User: Which surface of the ComN-like post-transcriptional regulator from Vagococcus does this antibody Fv cover?

Target: MSKKISMTTNWLLKGTIKEQVKSLLKSGYTEVTEKDMLDYLVNFRWKRKQPETIQKMKEDIKKITANDYFDYQQLKAVTKVGFDDLDHLL

Starting design: VH: EVTLKESGPALVKPTQTLTLTCTFSGFSFDTDDIAVGWIRQPPGKALEWLANIGSDDEKDYNPSLKNRLTISKDTSKNQVVLTMTNMDPVDTATYYCARTYRVTIDVWGQGTMVTVSS VL: DIQMTQSPSSLSASVGDRVTITCLASEDLDGYLAWYQQKPGKAPKLLIYAADKLESGVPSRFSGSGSGTDYTLTISSLQPEDFATYYCQQSGKVHWTFGGGTKVEIK

Folding the sequences together gives this model.
């Protein structure tokens, strides 16, 4: 079950997300879009605890490394296989 | 080029539900940067933001009024509809439809005056 | 909720005067502040967005400045068509709030 952030929050983060995506692409890597980054934040990185303020959200986005994102993509591929099995049992 | 026009009743009795329609032209909901929303202004008083609706049917509401407000859209008619329940004389105001680009209100409708009285 | 304190509530000035209007926010806005002009019987009109960016078609005598909690609208040389009520508006949180307004009267 994914949580959405408000439209206002999404708009306030757009610039920071855009710059972080640009930074990841510049590191020689991977097809990542702004939508992919937002999905990563909402559905994985902030799933259990979302930063309390816009400033803390921006600070956290700027800390995302290429390794962080690629670990997520690897985990997502493995979890999707195992997640389908868990959903079936639930 | 971009226009928004408010329509609805000029007079509403206390406890009734207000329904306002905004008909817009010159843009569409084809990007997540654009929203349409409502702002009101009691006579001689400050502006108060009410709600926005975006392209993926995302909605932001004024938290003080959230239980009384519903915003919806019909993109086939280029319309946004605001419903406000349990109207009270303090809700007497001019109601504006407006377009936002991200967090900026960049185009306003002419407004429609709604009076709430017995 | 972010409270916006706008001052002064009204002022009188002569054509050609420099006019300064201030908005104070209860929290850091990170520059997410806009200024609107409203003439009697008319809808508001966007003047300044993102604290200091002039909207297209707005005369260059209007300027915005500020950061954090303190923001200012300046009219460098007041014109007869500038008598209006001016509002600041923050969008640093979901509950967008407006200042109480500043009525500018030409003396």
């Amino acid at each position: 079950m994914s949580k959405k952030i408000s439209m206002t929050t999404n708009w306030l983060l757009k610039g920071t997300i855009k710059e972080q995506v640009k930074s990841l692409l510049k590191s020689g890597y991977t097809e990542v879009t702004e939508k992919d980054m937002l999905d990563y934040l909402v559905n994985f990185r902030w799933k259990r605890k979302q930063p309390e303020t816009i400033q803390k959200m921006k600070e956290d986005i700027k800390k995302i490394t290429a390794n962080d994102y690629f670990d997520y993509q690897q985990l997502k591929a493995v979890t999707k296989v195992g997640f389908d099995d868990l959903d079936h049992l639930l | 080029e971009v226009t928004l026009k408010e329509s609805g009743p000029a007079l509403v009795k206390p406890t009734q539900t207000l329904t306002l329609t905004c008909t817009f032209s010159g843009f569409s909901f084809d990007t997540d940067d654009i929203a349409v929303g409502w702002i009101r202004q009691p006579p001689g008083k400050a502006l108060e933001w009410l709600a926005n609706i975006g392209s993926d049917d995302e909605k932001d509401y004024n938290p003080s009024l959230k239980n009384r407000l519903t915003i919806s859209k019909d993109t086939s008619k280029n319309q946004v509809v605001l419903t406000m329940t349990n109207m009270d004389p303090v809700d007497t105001a001019t109601y504006y439809c407006a377009r936002t680009y991200r967090v900026t209100i960049d185009v306003w409708g002419q407004g429609t005056m709604v009076t709430v009285s017995s | 909720d972010i409270q916006m304190t706008q001052s002064p509530s009204s002022l009188s000035a002569s054509v050609g005067d420099r006019v300064t209007i201030t908005c104070l926010a209860s929290e850091d806005l990170d520059g997410y502040l806009a200024w609107y002009q409203q003439k009697p019987g008319k809808a508001p009109k966007l003047l300044i967005y993102a604290a200091d960016k002039l909207e297209s078609g707005v005369p260059s005598r209007f300027s915005g400045s500020g950061s954090g909690t303190d923001y200012t609208l300046t009219i460098s040389s007041l014109q007869p068509e500038d008598f209006a009520t001016y509002y600041c508006q923050q969008s640093g949180k979901v509950h967008w709030t407006f200042g109480g307004g500043t009525k500018v009267e030409i003396k």

Expert: It covers a largely helical patch, with the heavy chain mainly over target Met7 to Lys14 and the light chain reaching across to target Lys58. Numbering is sequential along each chain, not an antibody scheme. Every structure and effect on binding here is computed, not measured.

User: Round one is heavy D60V. My colleague asks whether it binds more poorly or more strongly than the start. What is your view?

Expert: More poorly, by prediction. Heavy Asp60 in CDR-H2 rests against target Met7 and hydrogen bonds to the backbone of Met7 and Thr8, as well as the Thr8 side chain. Valine's side chain cannot accept hydrogen bonds, which may be why the variant has no reliable placement.

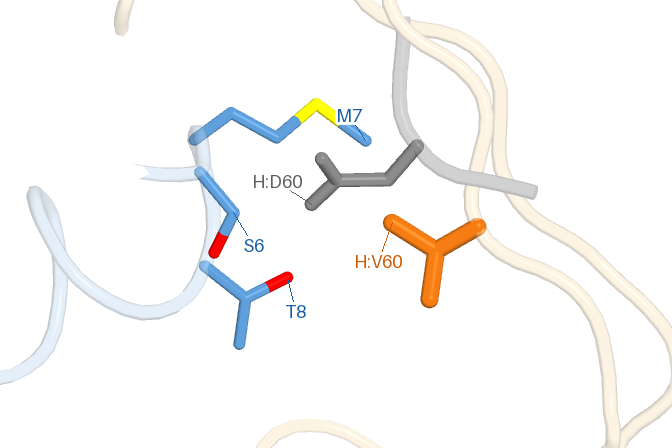
Heavy D60V beside target Ser6, Met7 and Thr8, with the old side chain gray, the new one orange and the target blue. Each close-up shows one of several predicted models, with close polar atoms joined by dashes; some don't hold up in repeat predictions, and the text doesn't count them.

User: Any binding penalty or bonus from light G92A?

Expert: A predicted bonus, making this the incumbent, the design to beat. Glycine and alanine at this CDR-L3 position both just graze target Leu12 and Ile54, so the contacts do not explain the gain. Alanine might steady the loop.

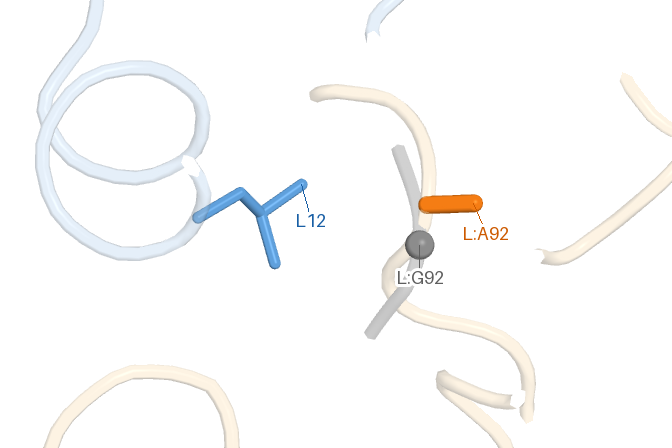
Light G92A near target Leu12.

User: Is heavy A35W worth pursuing for binding?

Expert: Yes, it is predicted to bind better and is carried forward. Alanine in CDR-H1 meets only target Trp11, whereas tryptophan spans Met7, Thr8 and Trp11, plausibly filling spare room. Heavy Asp33 gains a hydrogen bond to target Trp11 as the heavy Asp32 backbone loses its own, and heavy Arg102 no longer sits close to the like charge of target Lys14.

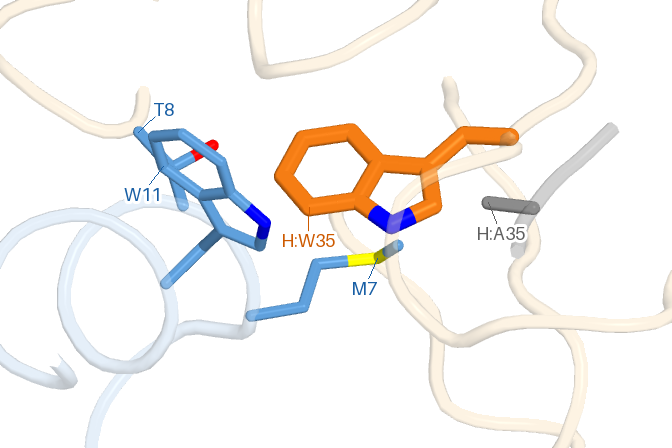
Heavy A35W with target Met7, Thr8 and Trp11.

User: Can heavy R102L with light V94H out-bind the incumbent?

Expert: No, it is predicted to fall far short. Heavy Arg102 in CDR-H3 lies against target Trp11, and light Val94 in CDR-L3 against target Ser6. The variant cannot be placed with confidence, so its contacts are unknown, and neither mutation can be singled out.

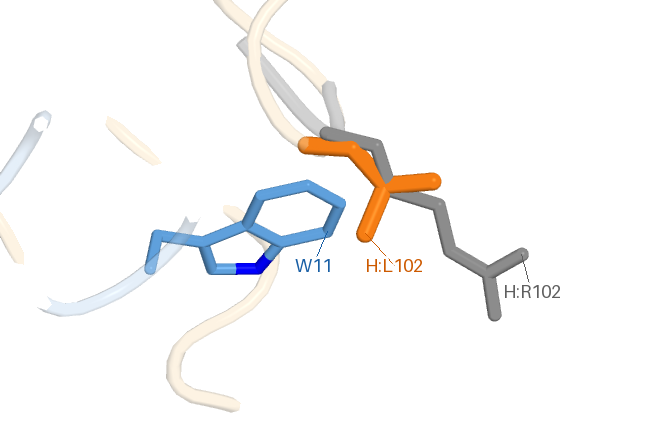
Heavy R102L, laid onto the earlier design's pose, near target Trp11.

User: After heavy W35Q and heavy D60E, does the antibody bind more or less avidly?

Expert: Less avidly, the prediction suggests. Heavy Glu60 keeps aspartate's hydrogen bonds, but heavy Gln35 reaches only target Met7, giving up Thr8 and Trp11. Heavy Glu58 also leaves target Met7, while light Val94 picks up target Thr8. Losing the broad ring is a plausible cause, though the mutations are not separated.

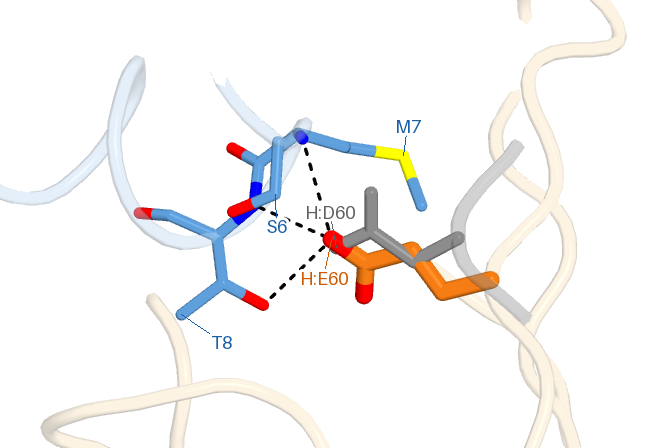
Heavy D60E beside target Ser6, Met7 and Thr8.

User: My colleague wonders how heavy D60T compares with the incumbent. Your opinion?

Expert: It is expected to bind far more poorly. No dependable arrangement emerges to replace aspartate's hold on target Met7 and Thr8. A neutral hydroxyl on a branched side chain is probably a poor substitute for a carboxylate.

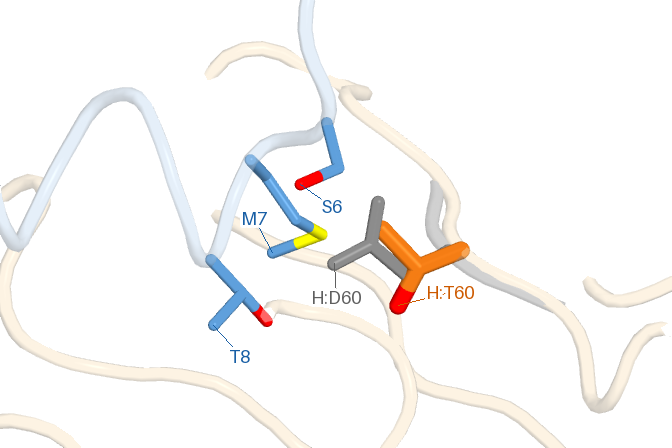
Heavy D60T, superimposed on the earlier design's pose, with target Ser6, Met7 and Thr8.

User: Any penalty or bonus from heavy I53F together with light H95P?

Expert: A large predicted bonus, and both join the incumbent. Heavy residue 53 in CDR-H2 only brushes target Met7 before and after, and light residue 95 in CDR-L3 has no lasting target contact either way. The contacts leave this unexplained. Phenylalanine might improve internal packing and proline might stiffen its loop, but the credit belongs to the pair.

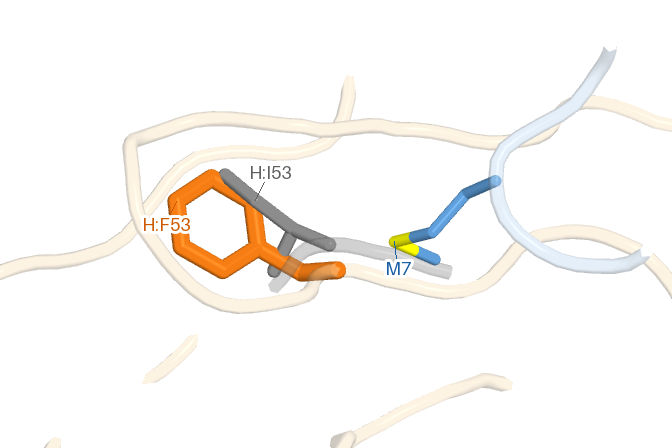
Heavy I53F near target Met7.

User: Is light A92Y worth pursuing?

Expert: No, its modelled binding is worse. Alanine skims target Thr8, Leu12 and Ile54, while tyrosine settles against Leu12 and Ile54. Although heavy Asn52 gains contact with target Met7, heavy Asp60 loses its hydrogen bonds to target Thr8, and heavy Val103 leaves target Leu12. The added bulk seems to disturb the heavy chain's fit.

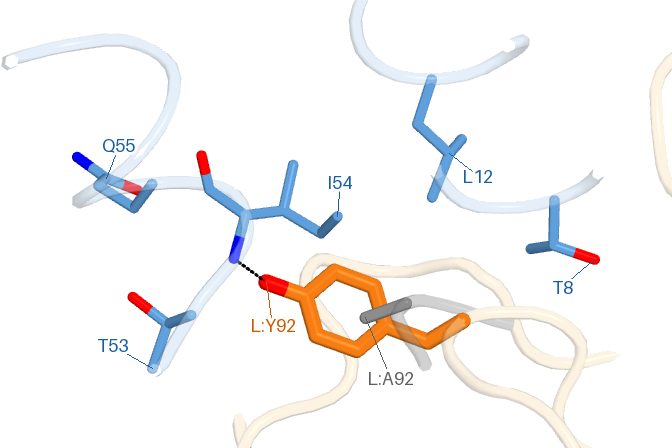
Light A92Y among target Thr8, Leu12, Thr53, Ile54 and Gln55.

User: Can light E27Q with light A92M out-bind the incumbent?

Expert: No, it falls short in the prediction. In CDR-L1, light Gln27 loses glutamate's contact with target Thr53, and light Asp30 leaves target Gln55. Light Met92 now leans on target Ile54 and heavy Asn52 on target Met7, but heavy Asp60 loses its bond to the target Thr8 side chain, and heavy Val103 again leaves target Leu12. The resemblance to the tyrosine round suggests crowding, although light E27Q may contribute.

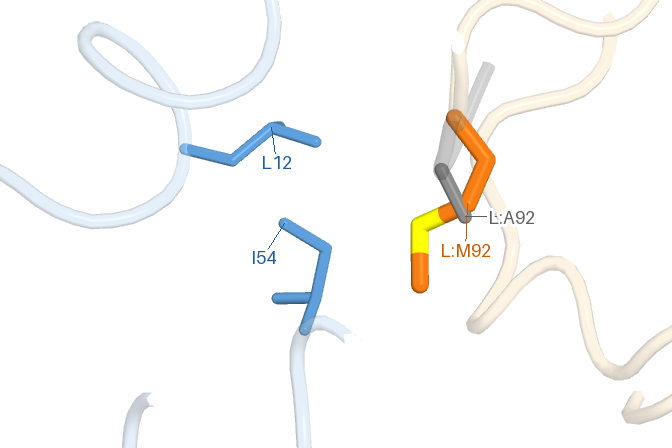
Light A92M with target Leu12 and Ile54.

User: After heavy D60S, is binding more or less avid?

Expert: Far less avid, as computed. Serine still touches target Met7, but loses the Ser6 contact and all of aspartate's hydrogen bonds to Met7 and Thr8. It presumably lacks the reach and charge to engage the backbone amides at the start of that helix.

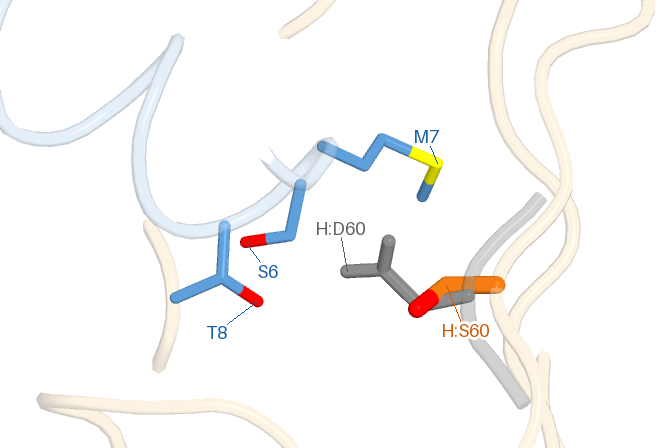
Heavy D60S beside target Ser6, Met7 and Thr8.

User: My colleague asks about heavy W35G combined with heavy D60E. Stronger or poorer than the incumbent?

Expert: Much poorer, by prediction. Glutamate preserves the hydrogen bonds, though not the contact with target Ser6, while glycine keeps none of tryptophan's packing. Also gone are the heavy Asp32 salt bridge to target Lys14, the heavy Asp33 bond to target Trp11 and the heavy Glu58 contact with target Met7; heavy Val103 gains target Thr8. A gap at heavy position 35 could explain this, but glutamate's share is unknown.

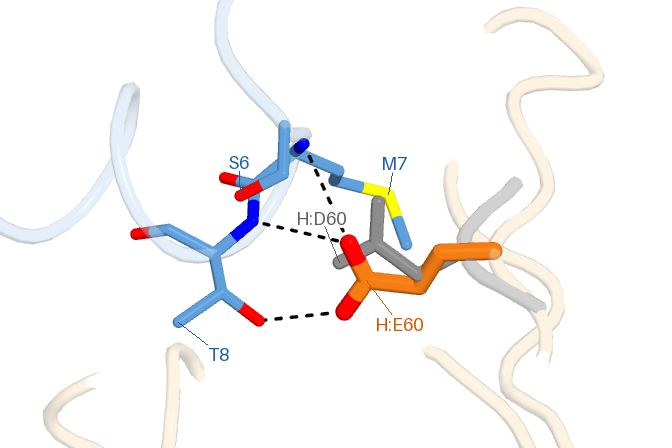
Heavy D60E with target Ser6, Met7 and Thr8.

User: Any penalty or bonus from light Y32K?

Expert: A predicted penalty. Light Tyr32 in CDR-L1 covers target Leu12 and Ile54 and hydrogen bonds to target Lys58. Lysine retains only the Leu12 packing and brings a positive charge near Lys58, which probably repels it. Light Asp30 also trades target Gln55 for Ile54.

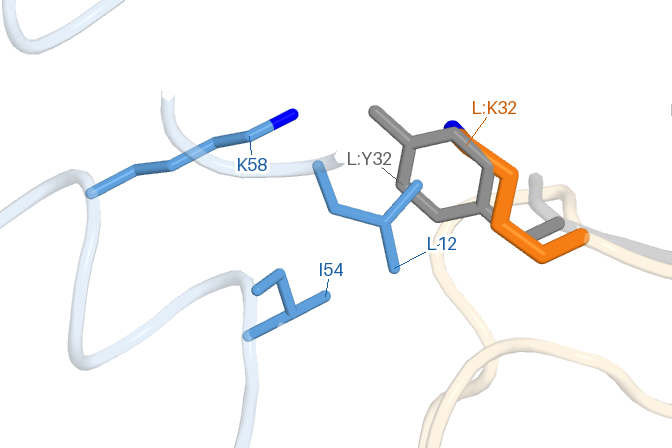
Light Y32K with target Leu12, Ile54 and Lys58.

User: Is heavy E58D worth pursuing?

Expert: Not for binding, which is predicted to be about unchanged, so the incumbent stays. Either acid at this CDR-H2 position rests against target Met7, suggesting that the shorter chain suffices. Light Asp30 loses contact with target Gln55 at no evident cost.

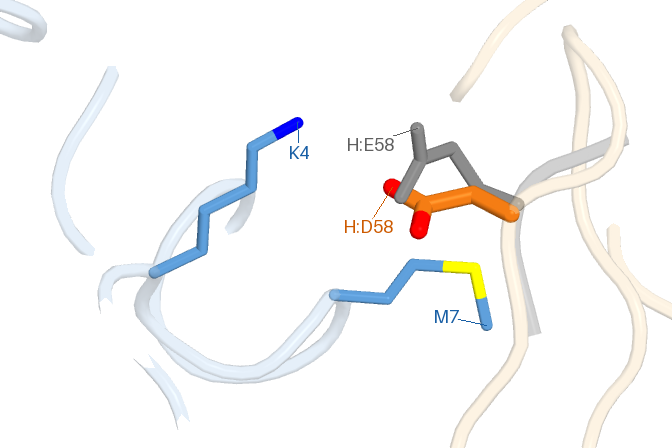
Heavy E58D near target Lys4 and Met7.

User: Can light W96P out-bind the incumbent?

Expert: No, it is expected to fall far short. Light Trp96 in CDR-L3 both presses against target Thr8 and hydrogen bonds to it, whereas the proline variant yields no trustworthy complex. Proline lacks the large ring and its hydrogen bond donor, and may also distort the loop.

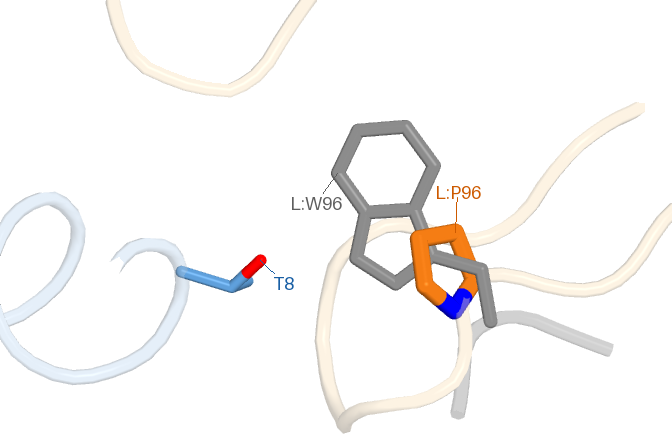
Light W96P beside target Thr8.

User: After heavy R102M, does it bind more or less avidly?

Expert: Apparently neither; modelled binding is about the same, and the incumbent stays. Methionine lies against target Trp11 as arginine does, so a long flexible chain may matter more than charge. That makes charge loss alone an unlikely explanation for the round pairing heavy R102L with light V94H.

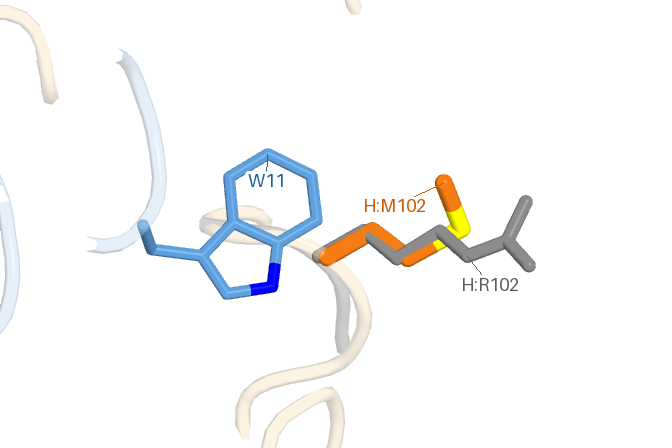
Heavy R102M beside target Trp11.

User: Which design ranks highest overall?

Expert: The one carrying heavy A35W and I53F with light G92A and H95P. Its predicted binding is far better than the start's, and its interface is modelled with confidence.

Final design: VH: EVTLKESGPALVKPTQTLTLTCTFSGFSFDTDDIWVGWIRQPPGKALEWLANFGSDDEKDYNPSLKNRLTISKDTSKNQVVLTMTNMDPVDTATYYCARTYRVTIDVWGQGTMVTVSS VL: DIQMTQSPSSLSASVGDRVTITCLASEDLDGYLAWYQQKPGKAPKLLIYAADKLESGVPSRFSGSGSGTDYTLTISSLQPEDFATYYCQQSAKVPWTFGGGTKVEIK

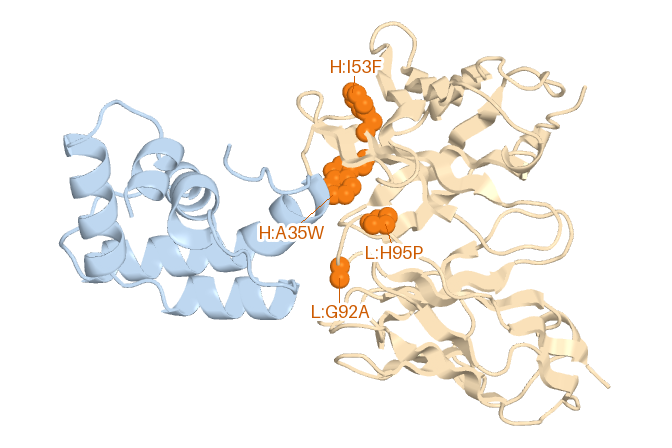
The whole final complex, with the target pale blue, the binder pale orange and side chains that differ from the start as orange spheres.

User: What does this target want from a binder?

Expert: The predictions favor aspartate at heavy 60 to hydrogen bond with target Met7 and Thr8, tryptophan at heavy 35 to span those residues and Trp11, and tryptophan at light 96 against target Thr8. Light Tyr32 and heavy Val103 cover the nonpolar surface around target Leu12, while heavy Asp32 and light Asp30 pair with target Lys14 and Lys58 respectively. They also favor alanine at light 92, and heavy Phe53 together with light Pro95, despite little direct contact.

Heavy 58 tolerates either acid, and heavy 102 arginine or methionine. The predictions argue against valine, threonine or serine at heavy 60, bulk at light 92, lysine at light 32, proline at light 96, and probably smaller side chains at heavy 35.